A binder for this site has to satisfy two kinds of chemistry at once. The target, a type II secretion system protein from Verrucomicrobiae, exposes a strand edge whose backbone needs hydrogen-bond partners, flanked by greasy side chains that need covering.

The target sequence: MKIPTRHAPRGGPRHRTDRRGIRGFTLLEMSVAMALTMGLSTMLVGIMQQQVSFTRMLTQFRFLREEAPNINTLMTTMINKADSYRIYTSTGNAKAATNAVRDDGRALRLRLRNPDGTAAHAIIAFESQEGTNRLNYYYRSHSASTWPSHPSWTITSRPALVNFSNSTGILLVTMTGPDGEEITYAGNPD

The starting minibinder, 63 residues long: MVTFVRVPGGPLYAFDDGGLVAVIPIDATPSELDRLPPDSDFDRETLKNIARSALARARAADR

Predicted starting complex, target first:
């Protein structure tokens, strides 16, 4: 009772391998196509969710929606017109052009070239006095020997902080809004 | 131009002139920053350094 060798069941492994190989290849092709389709659909939904999330953030944070774009455009325009800049910890240091820093600046001094080829200077400074925060603009013409004691105008008073940095090699302007919002603008590299 | 925008407790949103290009988690790894698309004004390594600086500021602000 021990000779079932001629059972021809040995064809099973070969038979299964051959059938499985052919069907496995076809199933693999369909599985890959389905995975690619699902991956593309998931990516598209992810992109849409990111846009909706950002739109909701703008709706909730008034500073980001109403003031930040205008301030960004103004800062970009001024920085793009400058041919050089330096960062300082205070308005006073910026006026004196002493003790320039690379990080944690509160004043940005710009050298501006007039259409006639002469150079003027501007200072954009975050100043906090008596509980009031202001981002102030100072201008000094090429012919002036001293800075005005008062700013030409106040760009905004809504930010809780404005920070200037160029330790990365790029001018970064970070504004912190009244509700803790943060916006970082990067200047153009040379 | 690249702009990074964040609210407290939220991720970092990156914009270029064409709109939103990335959403970066506050705990992003350096390899996740490799996915930032190049900008017309910055190469990829410069853009990564700017993003890293913005993340460092955001993490400090959340403390």
């Amino acid at each position: 009772m021990k000779i079932p060798t001629r059972h021809a069941p040995r064809g099973g492994p070969r038979h299964r391998t051959d059938r499985r190989g052919i069907r496995g290849f076809t199933l693999l092709e369909m599985s890959v196509a389905m995975a690619l389709t699902m991956g593309l659909s998931t990516m598209l939904v992810g992109i849409m969710q990111q846009q909706v999330s950002f739109t909701r953030m703008l709706t909730q944070f008034r500073f980001l929606r109403e003031e930040a774009p205008n301030i960004n455009t103004l800062m970009t325009t001024m920085i793009n017109k400058a041919d050089s800049y330096r960062i300082y910890t205070s308005t006073g240091n910026a006026k004196a052009a002493t003790n320039a820093v690379r990080d944690d600046g509160r004043a940005l001094r710009l050298r501006l070239r007039n259409p006639d080829g002469t150079a003027a200077h501007a200072i954009i400074a975050f100043e906090s006095q008596e509980g009031t925060n202001r981002l102030n603009y100072y201008y000094r013409s090429h012919s002036a020997s001293t800075w005005p004691s008062h700013p030409s105008w106040t760009i905004t008073s809504r930010p809780a902080l404005v920070n200037f940095s160029n330790s990365t090699g790029i001018l970064l302007v970070t504004m912190t809004g009244p509700d803790g919002e943060e916006i970082t603008y990067a200047g153009n590299p040379d | 131009m690249v702009t990074f925008v964040r609210v407290p407790g939220g991720p970092l949103y990156a914009f270029d002139d064409g709109g939103l290009v990335a959403v970066i988690p506050i705990d992003a790894t350096p390899s996740e920053l490799d996915r930032l698309p190049p900008d017309s004004d910055f190469d990829r390594e410069t853009l990564k350094n700017i993003a890293r600086s913005a993340l460092a500021r955001a993490r400090a602000a959340d403390r």

The binder's first strand lies along that edge, with Val2, Phe4 and Arg6 pairing through their backbones with target Ala186, Thr184 and Glu182. On one side, binder Val5, Val7, Tyr13 and Phe15 cover a patch around target Phe54, Met57 and Phe61. On the other, binder Phe42, Thr46 and Ile50 gather around target Ile170.

All structures and shifts in binding here come from computation, and none has been checked by experiment. Each mutant is built on and compared with the template, meaning the best design so far.

## Ala58Val

What's Ala58Val likely to do to binding? Likely diminish it. Ala58, on the binder's second helix, only grazes target Glu182. With valine there, the complex cannot be modelled reliably. Branching close to the backbone suits helices poorly, which may contribute, but the contacts offer no explanation.

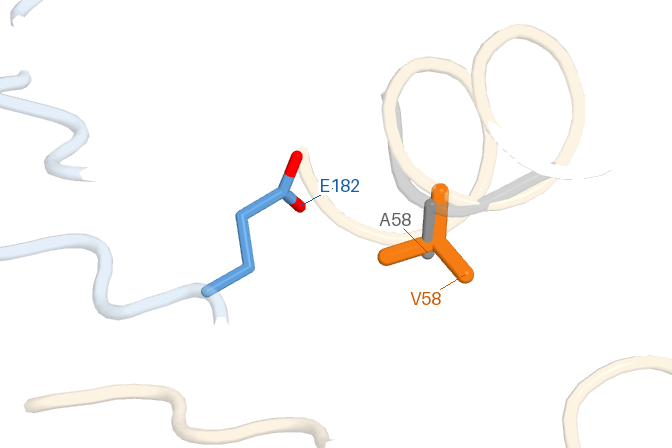
Ala58Val near target Glu182, with the old side chain in gray, the new one in orange and the target in blue. Dashes in these pictures mark polar contacts in a single prediction; a bond that most other predictions lack is treated as absent in the text.

## Ile50Trp

Would Ile50Trp make the binder better? Probably not; it looks worse. From the second helix, Ile50 nestles against target Ile170, Leu172 and Ala186, whereas the mutant has no dependable predicted placement. Tryptophan is also hydrophobic, so its bulk is the likelier problem.

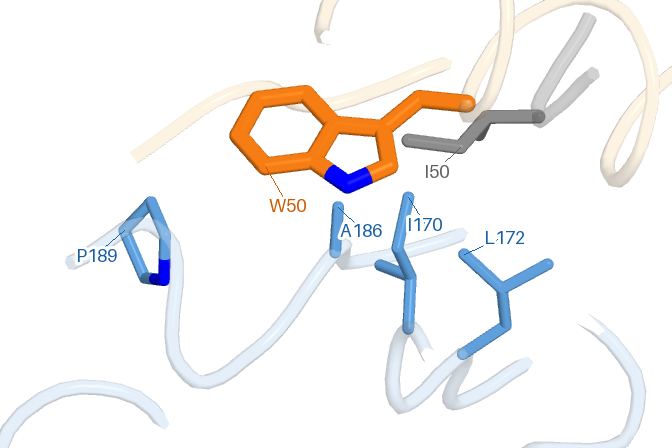
Ile50Trp among target Ile170, Leu172, Ala186 and Pro189.

## Val7Ala

Is Val7Ala likely to harm binding? No, it is predicted to be beneficial. In the loop after the first strand, alanine keeps valine's contacts with target Met57 and Phe61. Binder Phe4 now also rests against target Thr184, and binder Pro8 against target Glu181, so the smaller residue may let its neighbors settle closer. This mutant becomes the template.

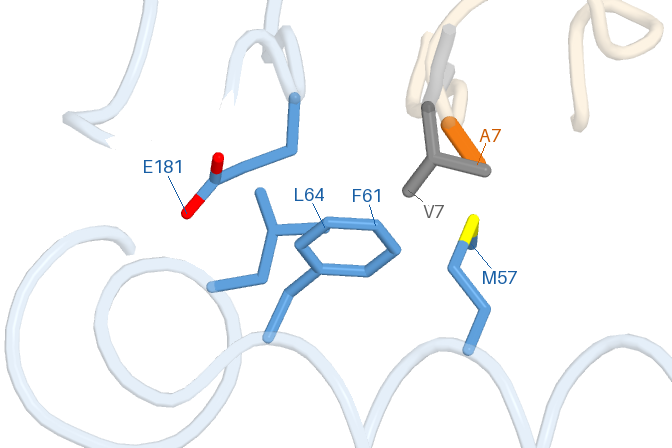
Val7Ala with target Met57, Phe61, Leu64 and Glu181.

## Asn49Arg

Would Asn49Arg help or hurt the interaction? Neither, really, according to the prediction. Asn49, on the second helix, just brushes target Thr168, while the longer arginine hydrogen-bonds to that residue's backbone. The cost of pinning down a flexible side chain may cancel the gain. The template keeps asparagine.

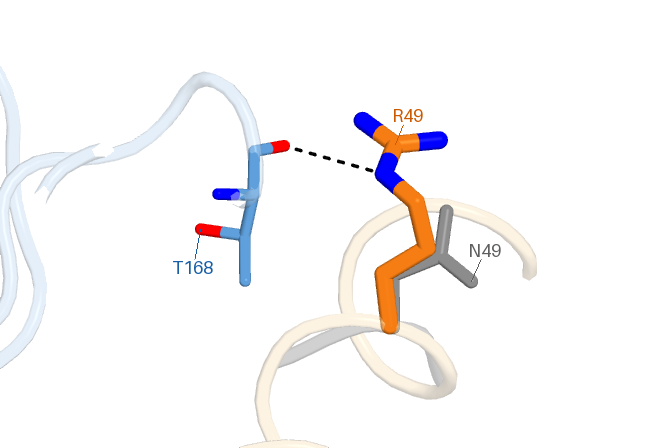
Asn49Arg beside target Thr168.

## Ala54Leu

What's Ala54Leu expected to do to binding? Likely enhance it. Ala54 makes no lasting contact, but leucine reaches from the second helix to target Thr184, plausibly filling spare room above the target's strand. Nearby, binder Ile50 loses target Ala186, and binder Arg57 shifts from target Thr174 to Asn163. Leu54 joins Ala7 in the template.

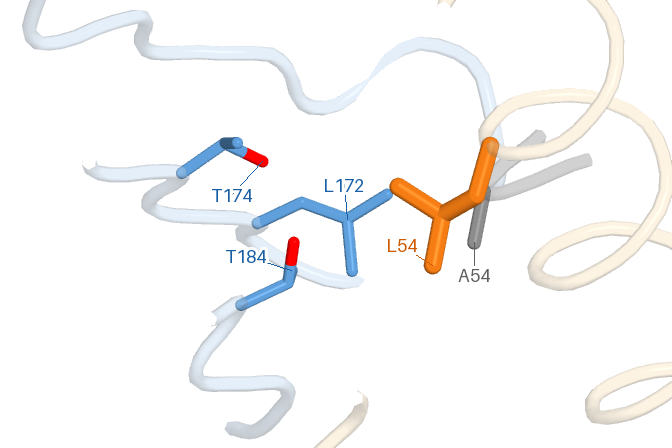
Ala54Leu with target Leu172, Thr174 and Thr184.

## Ile50Val

Would Ile50Val improve the binder? Probably not; it looks unchanged. Valine is a carbon smaller yet still touches target Ile170 and Leu172. The patch seems content with either compact, branched side chain, and Ile50 stays.

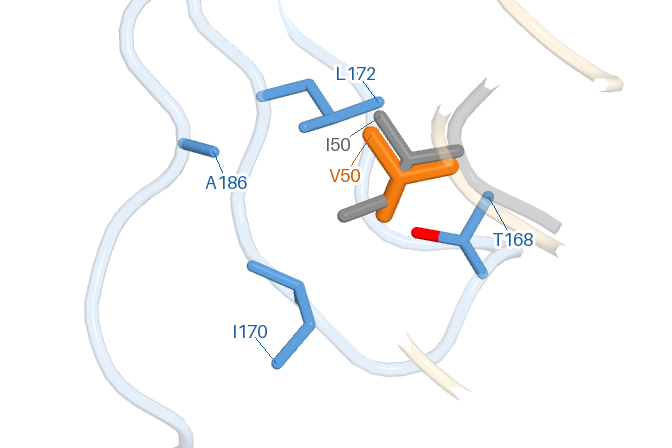
Ile50Val with target Thr168, Ile170, Leu172 and Ala186.

## Phe4Arg/Arg6Lys

Is Phe4Arg/Arg6Lys likely to be harmful? Yes, the predicted loss is large. Both positions lie in the first strand, pairing with target Thr184 and Glu182, and the mutant yields no trustworthy bound structure. Trading an aromatic ring for a charge may unsettle that strand, though the blame cannot be divided between the replacements.

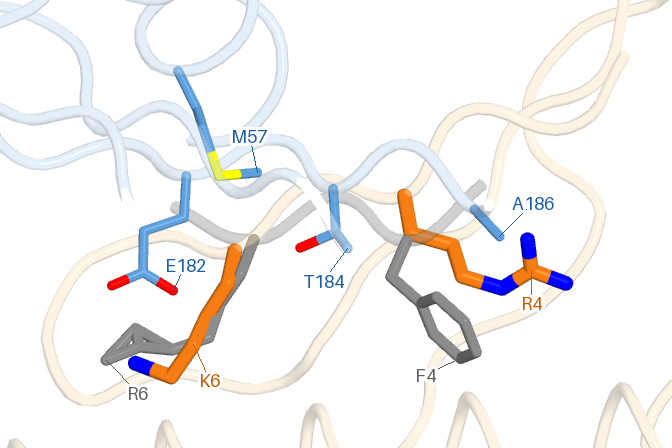
Phe4Arg/Arg6Lys with target Met57, Glu182, Thr184 and Ala186.

## Arg6Lys/Phe42Leu

Would Arg6Lys/Phe42Leu help or hurt? It is predicted to hurt. Lysine preserves the backbone pairing with target Glu182, but leucine gives up the hold that loop residue Phe42 has on target Ile170 and Ala186. Binder Ala7 also loses target Met57 and Phe61, and binder Pro8 loses the latter too. Hydrophobic cover thins on both flanks, and either replacement could be responsible.

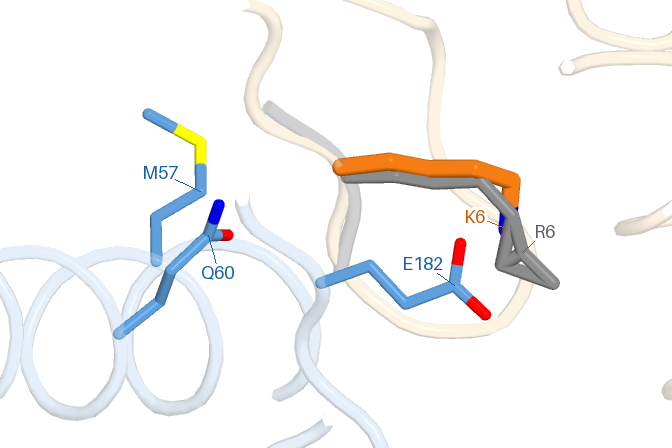
Arg6Lys with target Met57, Gln60 and Glu182.

## Thr3Tyr/Ile50His

What's Thr3Tyr/Ile50His likely to do to binding? Diminish it sharply, the prediction says. In the template, first-strand Thr3 touches target Ile183, and Ile50 covers target Ile170 and Leu172. The mutant cannot be placed with any certainty. Tyrosine may crowd the strand pairing, polar histidine may suit the greasy patch poorly, or both.

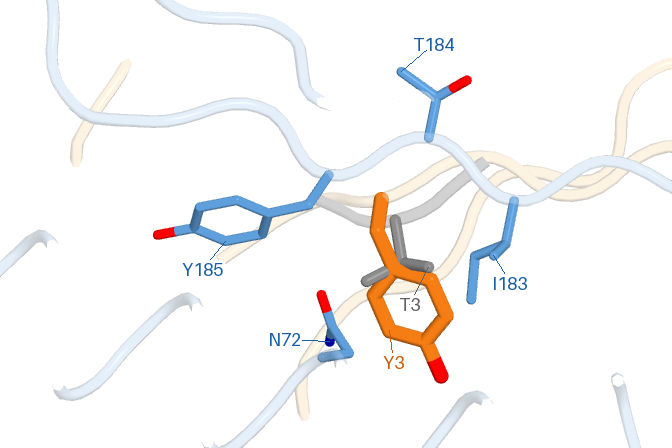
Thr3Tyr with target Asn72, Ile183, Thr184 and Tyr185.

## Arg6Leu

Would Arg6Leu make a better binder? Probably not; it looks worse. The backbone bond to target Glu182 survives, binder Thr3 gains a hydrogen bond to target Asn72, and binder Arg57 loses target Asn163. These shifts explain little. Removing a positive charge beside the target's acidic Glu182 may be what counts.

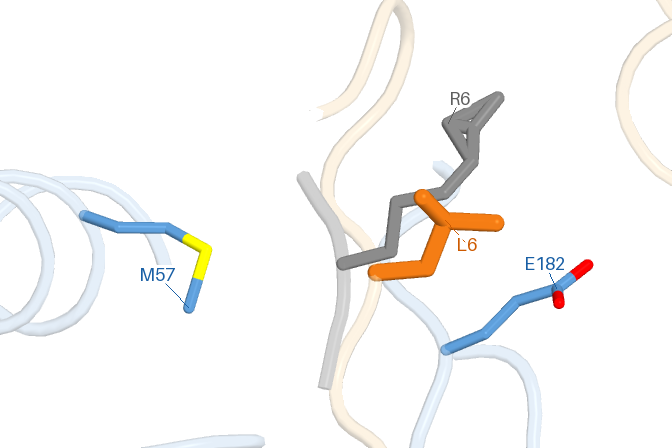
Arg6Leu with target Met57 and Glu182.

## Phe42Tyr

Is Phe42Tyr likely to damage binding? No, it is predicted to be neutral. Phenylalanine lies against target Ile170 and Ala186. Tyrosine lies against target Ile170 and Pro189 and hydrogen-bonds to the backbone of target Ala186 and Gly187. Those bonds may only repay the ones lost with water, and the template retains Phe42.

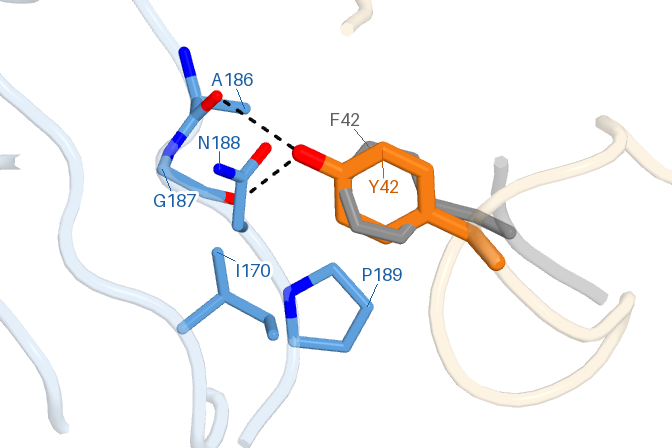
Phe42Tyr with target Ile170, Ala186, Gly187, Asn188 and Pro189.

## Pro8Arg/Arg57Lys

Would Pro8Arg/Arg57Lys help or hurt the interaction? Hurt, by prediction. Loop residue Pro8 fits against target Phe61, Gly180 and Glu181, whereas arginine merely skims target Asp179 and Gly180. On the second helix, Lys57 trades contact with target Asn163 for a salt bridge to target Asp103, and binder Arg6 gains one to target Glu182. The new charge pairs apparently fail to make up for the lost fit, though neither replacement is tested alone.

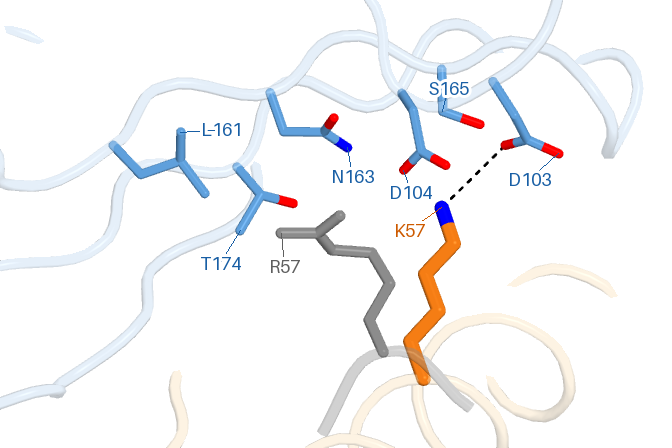
Arg57Lys with target Asp103, Asn163, Ser165 and Thr174.

## Asn49Arg/Ser53Glu

What's Asn49Arg/Ser53Glu expected to do to binding? Likely enhance it. Both original helix residues hardly reach target Thr168. Now Arg49 hydrogen-bonds to its backbone and Glu53 leans against it, despite approaching the like charge of target Asp103. Binder Arg57 leaves target Asn163 to hydrogen-bond with target Ser165 and Thr174.

Asn49Arg alone looks neutral on an earlier template, so the gain may come from Glu53 or from the combination. Both replacements enter the template.

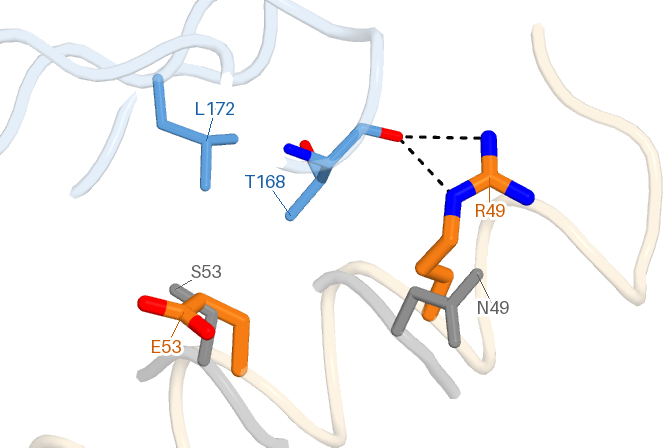
Asn49Arg/Ser53Glu with target Thr168 and Leu172.

## Arg6Phe/Arg49Lys

Would Arg6Phe/Arg49Lys make the binder better? Probably not; it looks far worse. Phe6 keeps the backbone pairing but sets an uncharged ring against target Glu182. Lys49 touches target Thr168 without arginine's hydrogen bond. Binder Arg57 loses its bond to target Ser165, although binder Tyr13 gains one to target Ser53. Poorer polar matching at both replaced positions may add up.

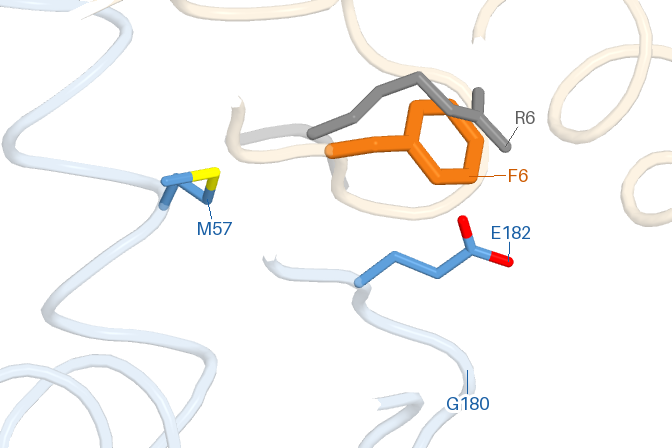
Arg6Phe with target Met57, Gly180 and Glu182.

## Phe42Arg

Is Phe42Arg likely to be harmful to binding? Yes, that is the prediction. In this template, Phe42 spreads across target Ile170 and the stretch from Ala186 to Pro189. Arginine finds no stable contact, presumably because its charge is better off in water than on this largely nonpolar surface.

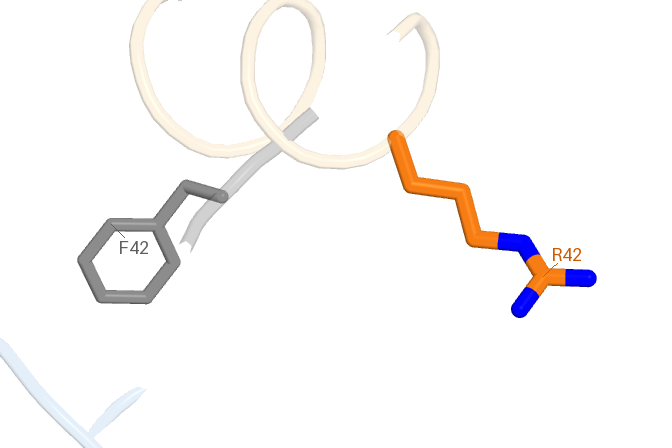
Phe42Arg, with the old binder laid onto the new pose and no target residue near enough to draw.

## Phe15Tyr

Would Phe15Tyr help or hurt the interaction? It is predicted to help. Either ring reaches from the second strand to target Phe54, and the added hydroxyl shows no hydrogen bond to the target. Elsewhere, binder Thr3, Val5 and Tyr13 gain contact with target Tyr185, Leu58 and Ser53 respectively, while binder Val5 and Pro8 lose target Leu64 and Glu181. A subtle reseating may be the cause, but the contacts leave that open. Tyr15 is kept.

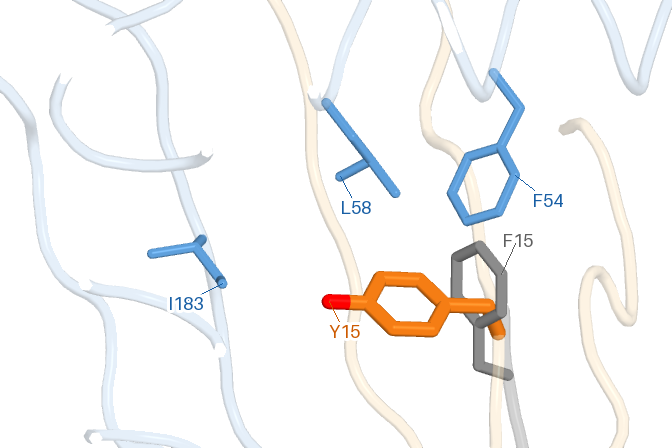
Phe15Tyr with target Phe54, Leu58 and Ile183.

## What the target wants

The best design of the series carries Val7Ala/Phe15Tyr/Asn49Arg/Ser53Glu/Ala54Leu. It is predicted to be far better than the start, and its interface is modelled with confidence.

Its sequence: MVTFVRAPGGPLYAYDDGGLVAVIPIDATPSELDRLPPDSDFDRETLKRIARELLARARAADR

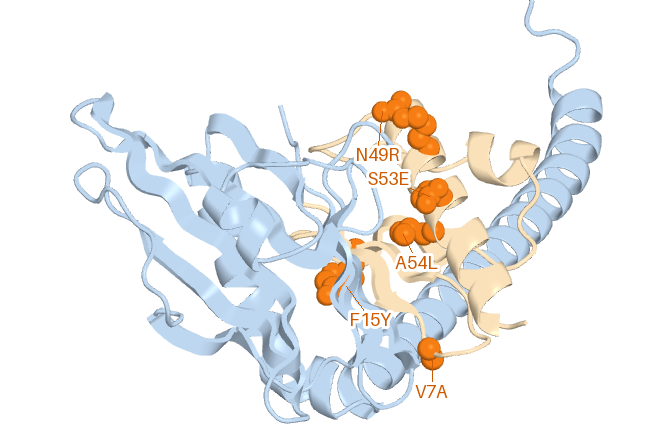
The final complex, with the target in pale blue, the binder in pale orange and the side chains that differ from the start as orange spheres.

The predictions favor a binder whose positions 2, 4 and 6 pair with the target's strand edge. Position 6 does best as arginine, which in the final model also forms a salt bridge with target Glu182. Toward the target's Phe54, Met57 and Phe61, they favor a compact run of Val5, Ala7 and Pro8 on the binder, backed by tyrosines at 13 and 15.

On the other flank, around target Ile170, they favor an aromatic ring at binder position 42 and isoleucine or valine at 50. The second helix fares best with longer side chains where there is room: Leu54 reaching target Thr184, Arg49 and Glu53 together at target Thr168, and Arg57 bonding to target Ser165 and Thr174.

They argue against a hydrophobic residue at binder position 6, arginine at 42, a bulky ring at 50 and valine at 58. An added hydrogen bond or salt bridge is no guarantee of a predicted gain here, especially when close nonpolar contact is lost along the way.